User: The target is glutaredoxin-related protein, and the binder is a nanobody.
Target sequence: MYFTVFGKENCPYCVRAKELLQSKMAEFTYKDVLEDEVFFMQMNAWVKDATGRPASTVPQIFLDDRYIGGYTDLAAHFESEKEIVKPDDLDIGEL
Starting nanobody: QVQLVESGGGLVQAGGSLRLSCAASGFTFSSYLLAWYRQAPGKEREWVAAISSDSSIIKYADSVKGRFTISRDNAKNTVYLQMNSLKPEDTAVYYCYVDVRRDYWGQGTQVTVSA

Predicted complex (target, then binder):
Amino acid sequence: MYFTVFGKENCPYCVRAKELLQSKMAEFTYKDVLEDEVFFMQMNAWVKDATGRPASTVPQIFLDDRYIGGYTDLAAHFESEKEIVKPDDLDIGEL
Amino acid sequence: QVQLVESGGGLVQAGGSLRLSCAASGFTFSSYLLAWYRQAPGKEREWVAAISSDSSIIKYADSVKGRFTISRDNAKNTVYLQMNSLKPEDTAVYYCYVDVRRDYWGQGTQVTVSA
């Protein structure tokens, strides 16, 4: 089980996503989409394949080849083992 | 298993040209973005060029724009880098890259540009 996190510097929700994954002892890679244009293109291709539209925010998070979403979706992913449904708000970092 | 095999490197004088190839296997080539990176000795690896799965989006690092051309042939599972007007600062090992659940790198091909 291996997470891919697309993010950037100065992104609070990218930091929270990394911290959440670390707290769960999850294996992950972090790809800075502003430092590497290949990662930016890759994020947009993967998100478009999953949703029909390119990414408009970071973080964008995948579990293997499965689209999770942003930080709130990652948090909900871990809470689904407890069958807790959390309201999602507009708390997603802008690109 | 995913494999990427680069070829076409060599020694060339400044101003010369080389064409690199990367033969891919073990994944659905036509579904993935491919990229070229390079690494000079003692330097961090840097991206050079990238091409989307259907070739509709192509990007170059500023240092190579106008000199290098990336292309792909999905029928042959091959990505290419045409390198023209080569400079000594282009000297590096060139790597083919794909992310298919994991990052995969070829073993690299050496390009050496003499002054």
Everything discussed here, structures and binding effects alike, is computed; nothing has been measured. Counting residues straight along each chain, take Y97Q first. Tyr97 is in CDR3, where it hydrogen-bonds to the target's Lys31 and Gln42 and rests against Val38. Is the Y97Q variant a stronger binder than the reference, the starting nanobody?

Expert: No, it is predicted to be much weaker. The model finds no reliable placement for the variant, so there are no new contacts to read. Gln97 is still polar but has no aromatic ring, and that loss may be what hurts beside Val38. The reference stays as it is.

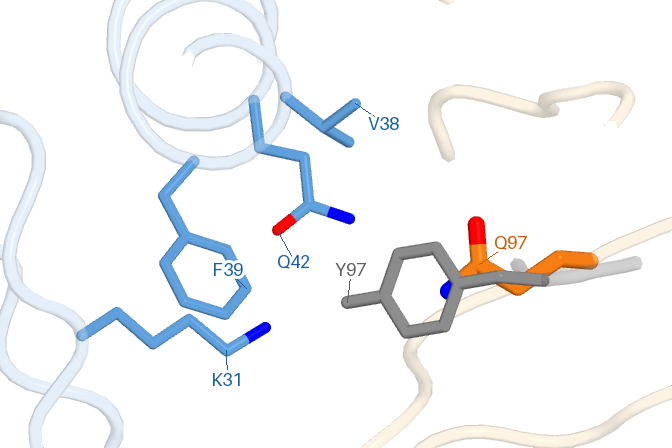
Y97Q, with the old side chain in gray, the new one in orange, and the target's Lys31, Val38, Phe39 and Gln42 in blue. Only one of the repeated predictions is pictured each time, with dashes for its possible hydrogen bonds; some don't hold up in repeat predictions, and the text doesn't count them.

User: Next is a pair, A50Y in CDR2 and R102Y in CDR3. Ala50 touches the target's helix residue Met41, and Arg102 lies against Tyr2 in a loop. Does the pair compromise recognition of the target?

Expert: Yes, recognition is predicted to be badly compromised, again without a trustworthy pose. Ala50 is small and already against Met41, so a bulky Tyr50 may not fit there. That is only an inference, because the two mutations are not separated. The reference is unchanged.

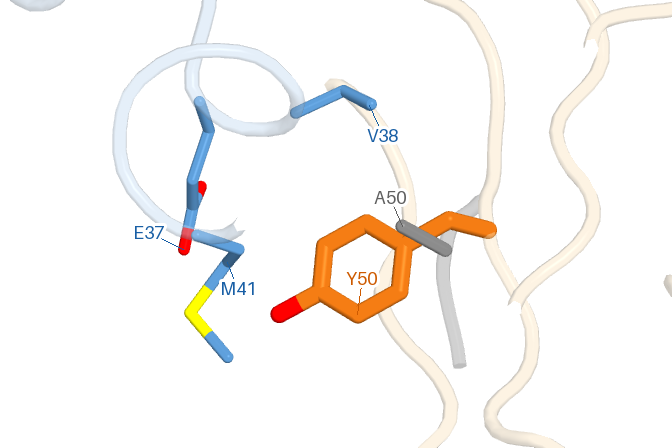
A50Y beside the target's Glu37, Val38 and Met41.

User: Thinking about four mutations together: I51L and I57M in CDR2, D99W and R102Y in CDR3. Ile51 only grazes Met41, while Ile57 sits firmly against it. Asp99 forms a salt bridge with Lys31 and touches Trp46; Arg102 contacts Tyr2. Worth it?

Expert: Probably not; binding is predicted to fall. Met57 still reaches Met41, and Tyr102 still reaches Tyr2. Trp99 spreads over Thr4, Phe6, Gln42, Trp46 and Phe62, but the salt bridge to Lys31 is gone and Arg101 lets go of Asp65. More contact does not mean better predicted binding here, and the blame can't be assigned to one mutation. The reference stands.

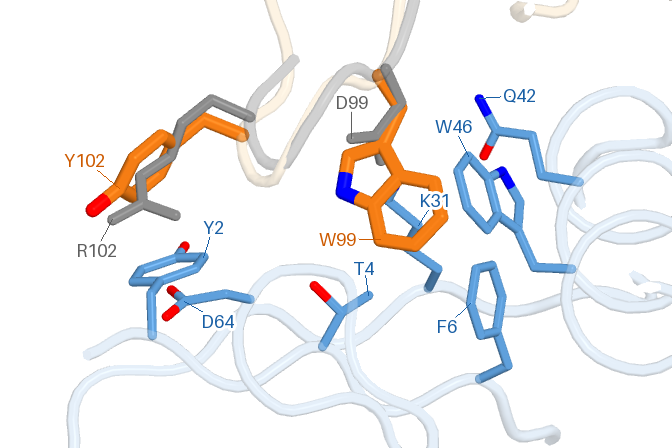
D99W and R102Y near the target's Tyr2, Thr4, Phe6, Lys31, Gln42, Trp46 and Asp64.

User: Now L33P in CDR1 with D99N in CDR3. Leu33 packs against Met41, and Asp99 has the salt bridge to Lys31 and the contact with Trp46. Would this variant outcompete the reference for the target?

Expert: No, it would plausibly lose by a wide margin, according to the prediction. No dependable pose emerges. Proline is more rigid than leucine and could disturb CDR1, while D99N removes a charge facing Lys31. Either could contribute, and this variant can't say which. The reference remains.

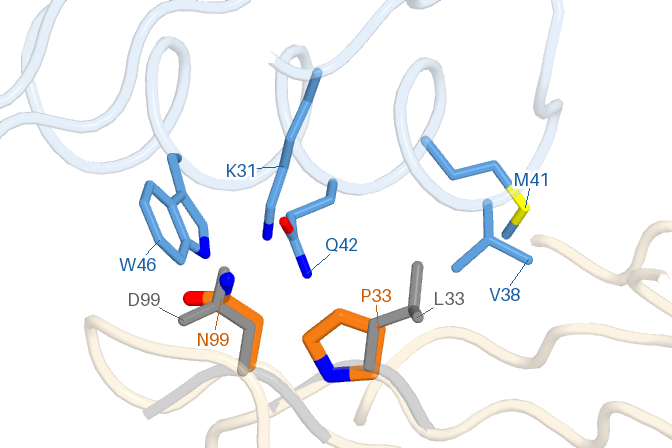
L33P and D99N, laid onto the earlier design's pose, near the target's Lys31, Val38, Met41, Gln42 and Trp46.

User: What about L33M alone? It swaps one oily side chain for another at the Met41 contact. Does it compromise binding relative to the reference?

Expert: Yes, the prediction is that it does. Met33 touches Val38 and Gln42 as well as Met41, so the contacts don't explain the loss. Leu33 stays.

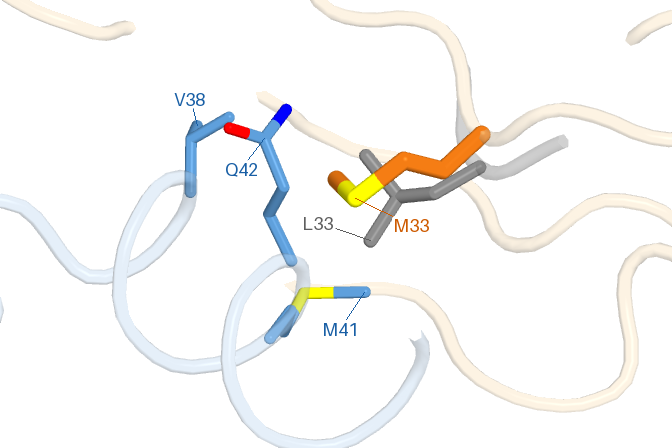
L33M beside the target's Val38, Met41 and Gln42.

User: Consider I51V and I57L in CDR2 with R101P and R102K in CDR3. Ile51 grazes Met41 and Ile57 packs on it; Arg101 forms a salt bridge with Asp65, and Arg102 touches Tyr2. Is binding lower or higher after these?

Expert: Lower, by prediction. The CDR2 contacts with Met41 survive. In CDR3, Pro101 touches Asp64 but has no charge to pair with Asp65, and Lys102 has no lasting contact. Those losses may matter, though the four mutations aren't separated. The reference doesn't change.

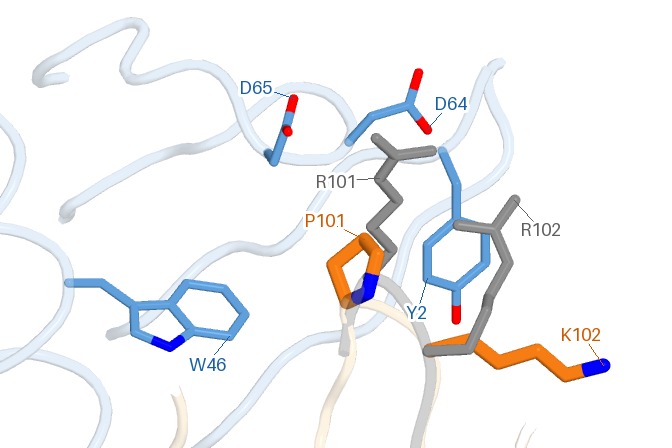
R101P and R102K near the target's Tyr2, Trp46, Asp64 and Asp65.

User: I57P on its own, then. Ile57 rests on Met41. Is this variant a stronger binder than the reference?

Expert: No, it is predicted to be weaker. Pro57 only brushes Met41, so a reduced greasy contact is a likely reason. Ile57 is kept.

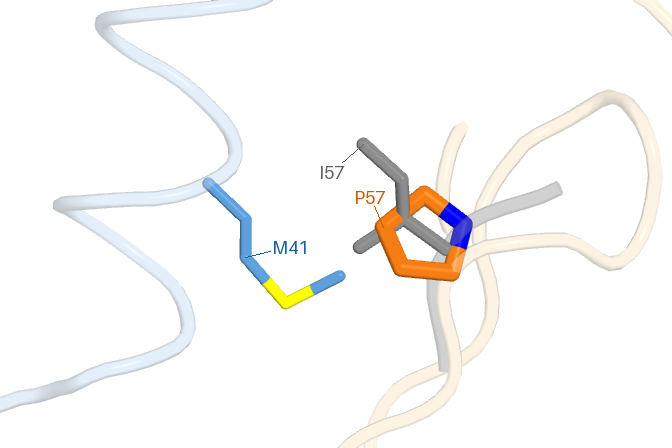
I57P beside the target's Met41.

User: And L33I? It keeps the size and oiliness of Leu33 but changes the branching at Met41. Does it compromise recognition of the target?

Expert: Yes, recognition is predicted to suffer. Ile33 holds Met41 and adds Gln42, yet Arg102, elsewhere in the interface, loses Tyr2. Shape may matter at position 33, but the local contacts alone don't account for the result. The reference keeps Leu33.

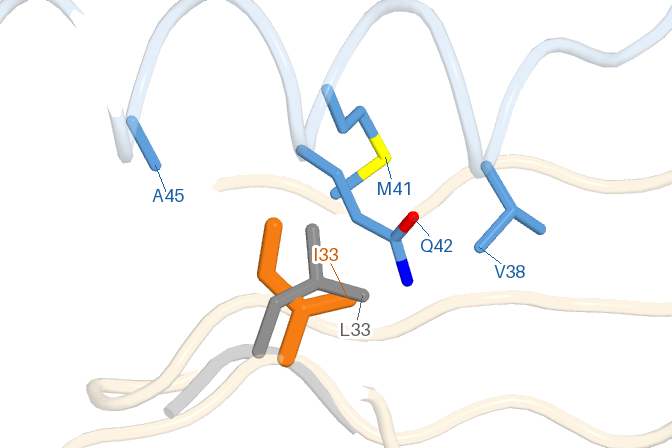
L33I near the target's Val38, Met41, Gln42 and Ala45.

User: Thinking about K59R in CDR2 with Y97W in CDR3. Lys59 packs on Glu37 and Met41 and has a salt bridge to Glu37; Tyr97 has its hydrogen bonds to Lys31 and Gln42 and its contact with Val38. Worth it?

Expert: Probably not; a large fall in binding is predicted, with no clear pose. Arg59 would keep the positive charge. Trp97 would keep an aromatic ring but lose the tyrosine hydroxyl and add bulk, which may be the problem. The pairing leaves that unproven, and the reference is unchanged.

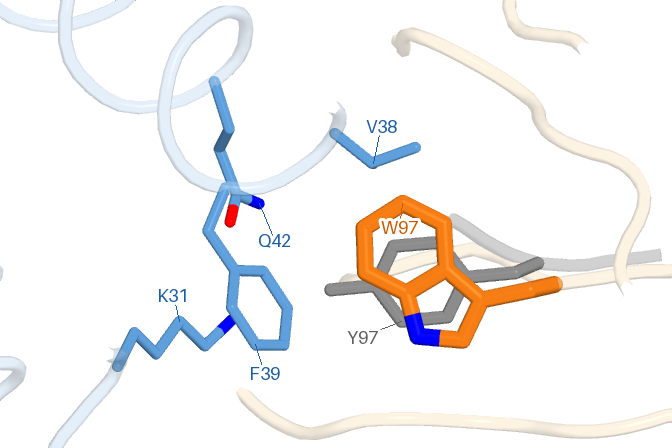
Y97W beside the target's Lys31, Val38, Phe39 and Gln42.

User: Y97I next, putting a purely oily side chain where Tyr97 makes those same contacts. Would it outcompete the reference?

Expert: No, it would plausibly lose, and the predicted drop is large. Ile97 makes no stable contact with the target, and Arg102 also loses Tyr2. Isoleucine has neither an aromatic ring nor a polar group, which probably costs it here. Tyr97 remains.

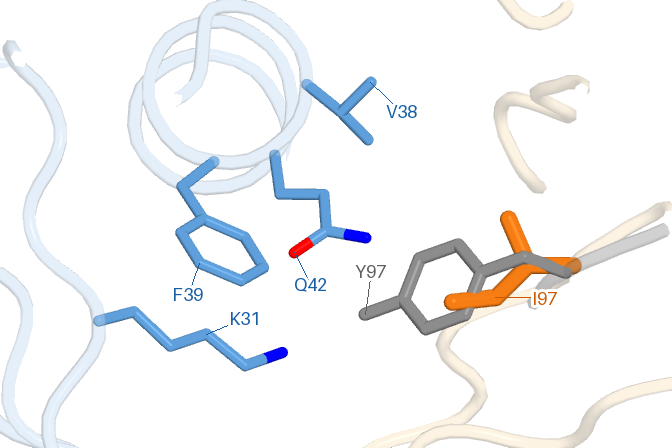
Y97I beside the target's Lys31, Val38, Phe39 and Gln42.

User: Take R102K alone. The positive charge is kept, but Arg102 currently lies against Tyr2. Does it compromise binding relative to the reference?

Expert: Yes, the model expects it to. Lys102 loses the Tyr2 contact and gains no steady replacement. Charge alone seems insufficient; arginine's broader, flatter end group may suit the tyrosine ring better. Arg102 is retained.

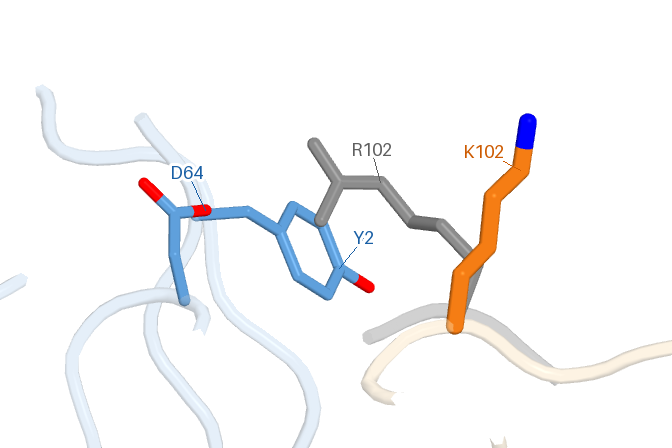
R102K near the target's Tyr2 and Asp64.

User: D99V replaces the acid that pairs with Lys31 and touches Trp46. Is binding lower or higher afterwards?

Expert: Lower, in the prediction. Val99 touches Gln42 and Trp46 but can't pair with Lys31, and Tyr97 loses its hydrogen bond to Gln42. Losing polarity beside a lysine is a plausible cause. The reference still has Asp99.

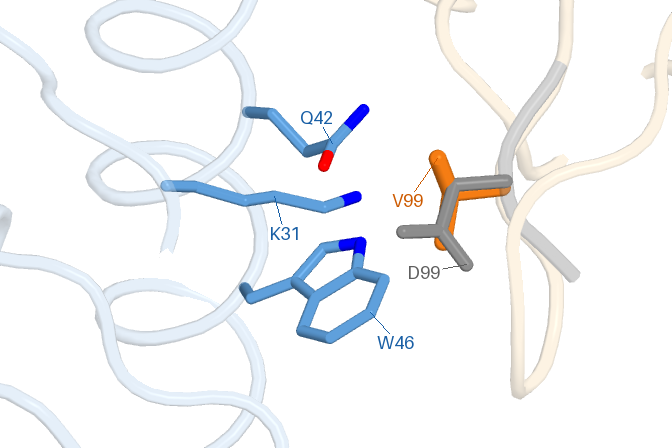
D99V near the target's Lys31, Gln42 and Trp46.

User: D99S also removes that charge, but leaves a small polar side chain. Is it a stronger binder than the reference?

Expert: Yes, it is predicted to be stronger. Ser99 hydrogen-bonds to Lys31 and still touches Trp46. The full charge may be dispensable because Asp103, also in CDR3, has its own salt bridge to Lys31. D99S is carried forward, so the reference now has Ser99.

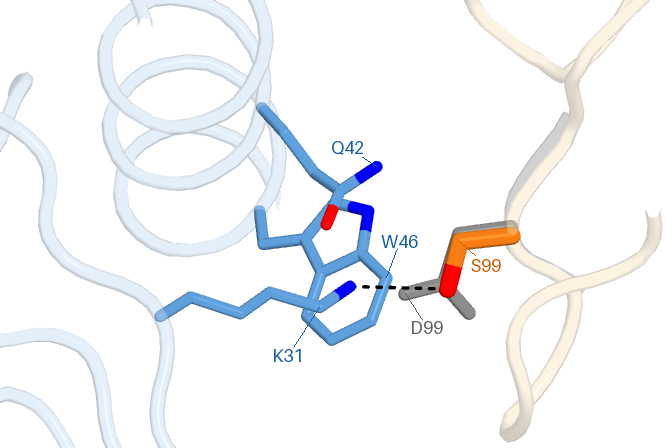
D99S near the target's Lys31, Gln42 and Trp46.

User: From there, try L33A, I57T, S99N and R101S. Leu33 and Ile57 pack on Met41, Ser99 has the contacts just described, and Arg101 touches Asp64 and Asp65. Does this compromise recognition?

Expert: Yes, severely, according to the prediction, and the pose is unreliable. L33A and I57T both cut back oily surface facing Met41, which may contribute. With four mutations at once, none can be singled out. The reference keeps Ser99 and the rest.

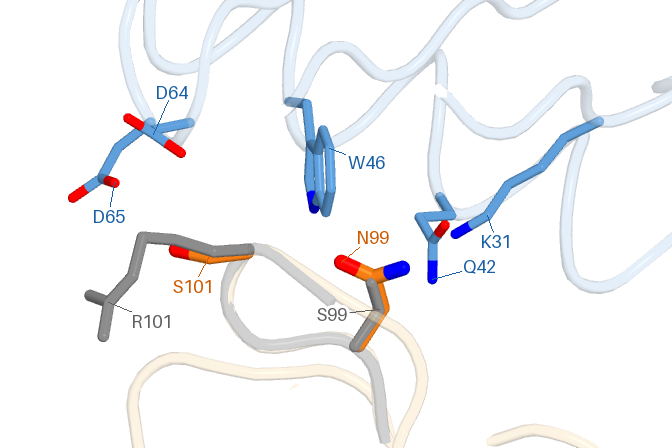
S99N and R101S, laid onto the earlier design's pose, near the target's Lys31, Gln42, Trp46, Asp64 and Asp65.

User: Thinking about Y97I again, now with Ser99 in place. Tyr97 still bonds to Lys31 and Gln42 and touches Val38. Worth it?

Expert: Probably not; binding is again predicted to fall sharply. This time there is no firm pose at all. The same swap fails in both backgrounds, which strengthens the inference that an oily side chain can't stand in for Tyr97. The reference holds.

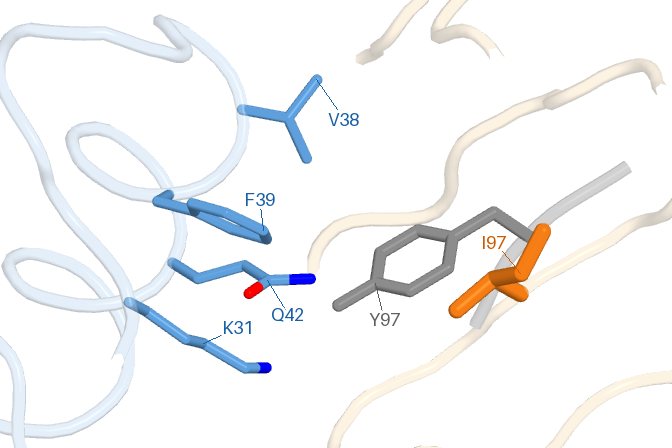
Y97I in the Ser99 background, beside the target's Lys31, Val38, Phe39 and Gln42.

User: S99R puts a long, positive side chain where Ser99 bonds to Lys31 and touches Trp46. Would it outcompete the reference?

Expert: No, it would plausibly lose badly, on this prediction. Arg99 gains a hydrogen bond to Thr4 and keeps Trp46, but its charge sits close to Lys31, and like charges repel. Lys59 also loses its salt bridge to Glu37, and Arg101 its contact with Asp64. Ser99 stays.

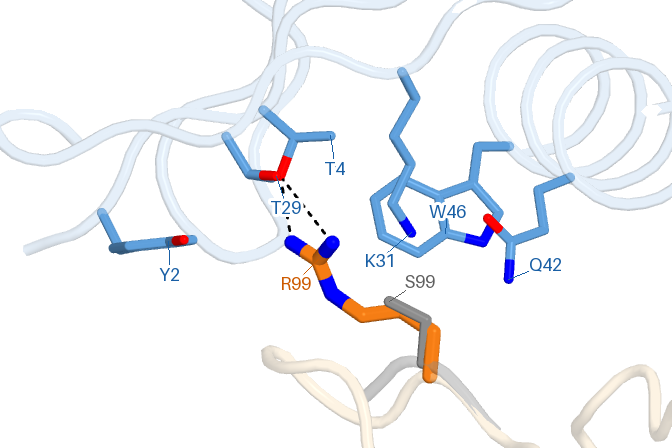
S99R near the target's Tyr2, Thr4, Thr29, Lys31, Gln42 and Trp46.

User: Now Y32E in CDR1 with R101Y in CDR3. Tyr32 has no steady contact with the target; Arg101 packs on Asp64 and Asp65. Does the pair compromise binding relative to the reference?

Expert: No, it's a predicted improvement. Glu32 still touches nothing steadily, and Tyr101 covers the same two aspartates. The contacts therefore don't explain the gain, and it can't be divided between the mutations. Both are carried forward, alongside Ser99.

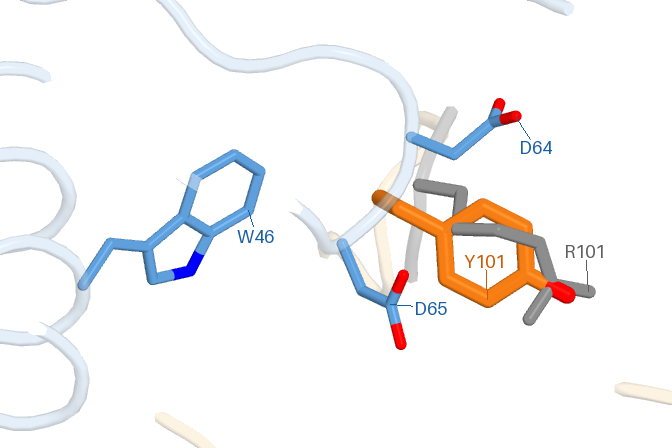
R101Y near the target's Trp46, Asp64 and Asp65.

User: Add S31T in CDR1, S55G in CDR2, and S99N and V100L in CDR3. In the current model Ser99 touches only Trp46, and the other three have no steady contact. Is binding lower or higher?

Expert: Higher, by prediction. Asn99 touches Gln42 and Trp46, and Tyr101 now reaches Trp46 too. Against that, Lys59 loses its salt bridge to Glu37 and Tyr97 its hydrogen bonds to Lys31 and Gln42. The added contact around Trp46 may help, but the credit belongs to the set. All four join the reference.

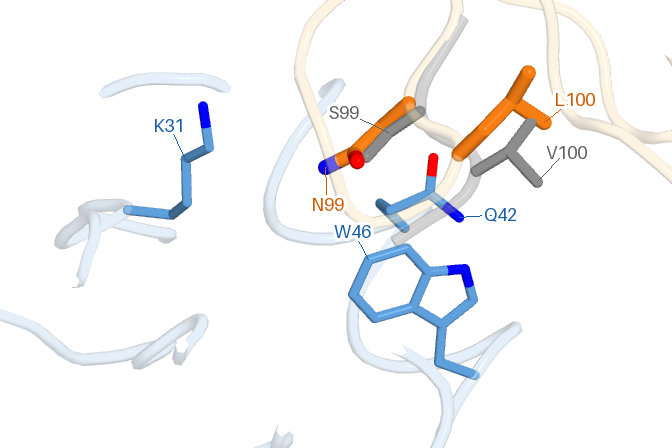
S99N and V100L near the target's Lys31, Gln42 and Trp46.

User: Last, Y101S. Tyr101 touches Trp46, Asp64 and Asp65. Is this variant stronger than the reference?

Expert: No, it is predicted to be weaker. Ser101 hydrogen-bonds to the backbone of Asp64 and Asp65 but no longer reaches Trp46, and Arg102 loses a salt bridge to Asp64. The loss of aromatic surface is a likely factor. Tyr101 stays.

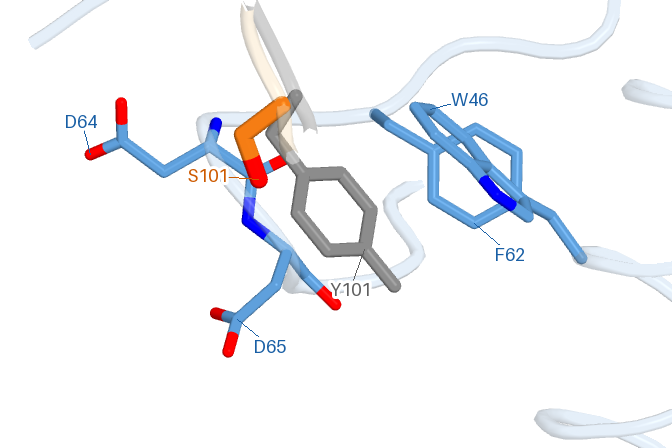
Y101S near the target's Trp46, Phe62, Asp64 and Asp65.

User: So which design comes out best, and what does this target want from a binder?

Expert: The best is the reference just defended, carrying S31T, Y32E, S55G, D99N, V100L and R101Y relative to the start. It is predicted to bind far better than the starting nanobody.
Final design: QVQLVESGGGLVQAGGSLRLSCAASGFTFSTELLAWYRQAPGKEREWVAAISSDGSIIKYADSVKGRFTISRDNAKNTVYLQMNSLKPEDTAVYYCYVNLYRDYWGQGTQVTVSA

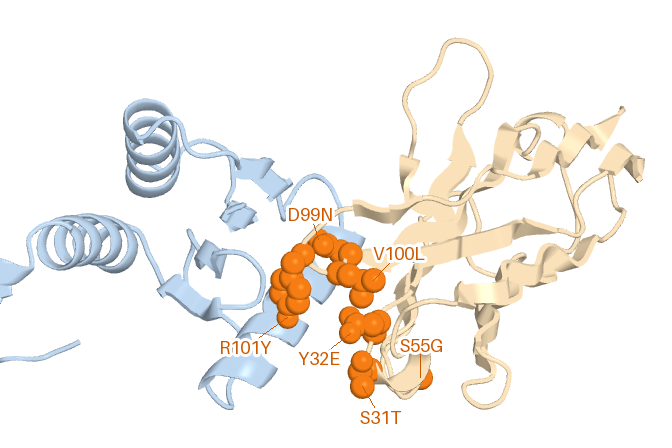
The whole final complex, with the target in pale blue, the binder in pale orange, and the side chains that differ from the start as orange spheres.

The predictions favor an oily patch over the helix around Val38 and Met41. Leu33 and Ile57 serve it best among the side chains tried: methionine or isoleucine at 33 and proline at 57 each lose on their own. Ala50 probably needs to stay small, though A50Y was never tested alone.

Tyr97 is the most sensitive position. Glutamine and isoleucine both fail badly there, and tryptophan fails alongside K59R. Its hydrogen bonds are absent from the final model, so they may not be the whole story.

Position 99, near Lys31 and Trp46, favors a small, uncharged polar side chain. Serine wins alone; asparagine appears in the best design but also in two failed combinations, so its own effect is unsettled. Avoid a positive charge there, and don't expect valine to substitute. Asp103 supplies a negative charge for Lys31.

At 101, an aromatic side chain beside Trp46 and the loop aspartates looks useful, since replacing Tyr101 with serine costs predicted binding. At 102, keep arginine: it meets Tyr2 and Asp64, and lysine alone is a poor replacement.

Finally, don't judge a mutation by the number of neighbors it touches. Several variants here gain contacts and are still predicted to bind less well.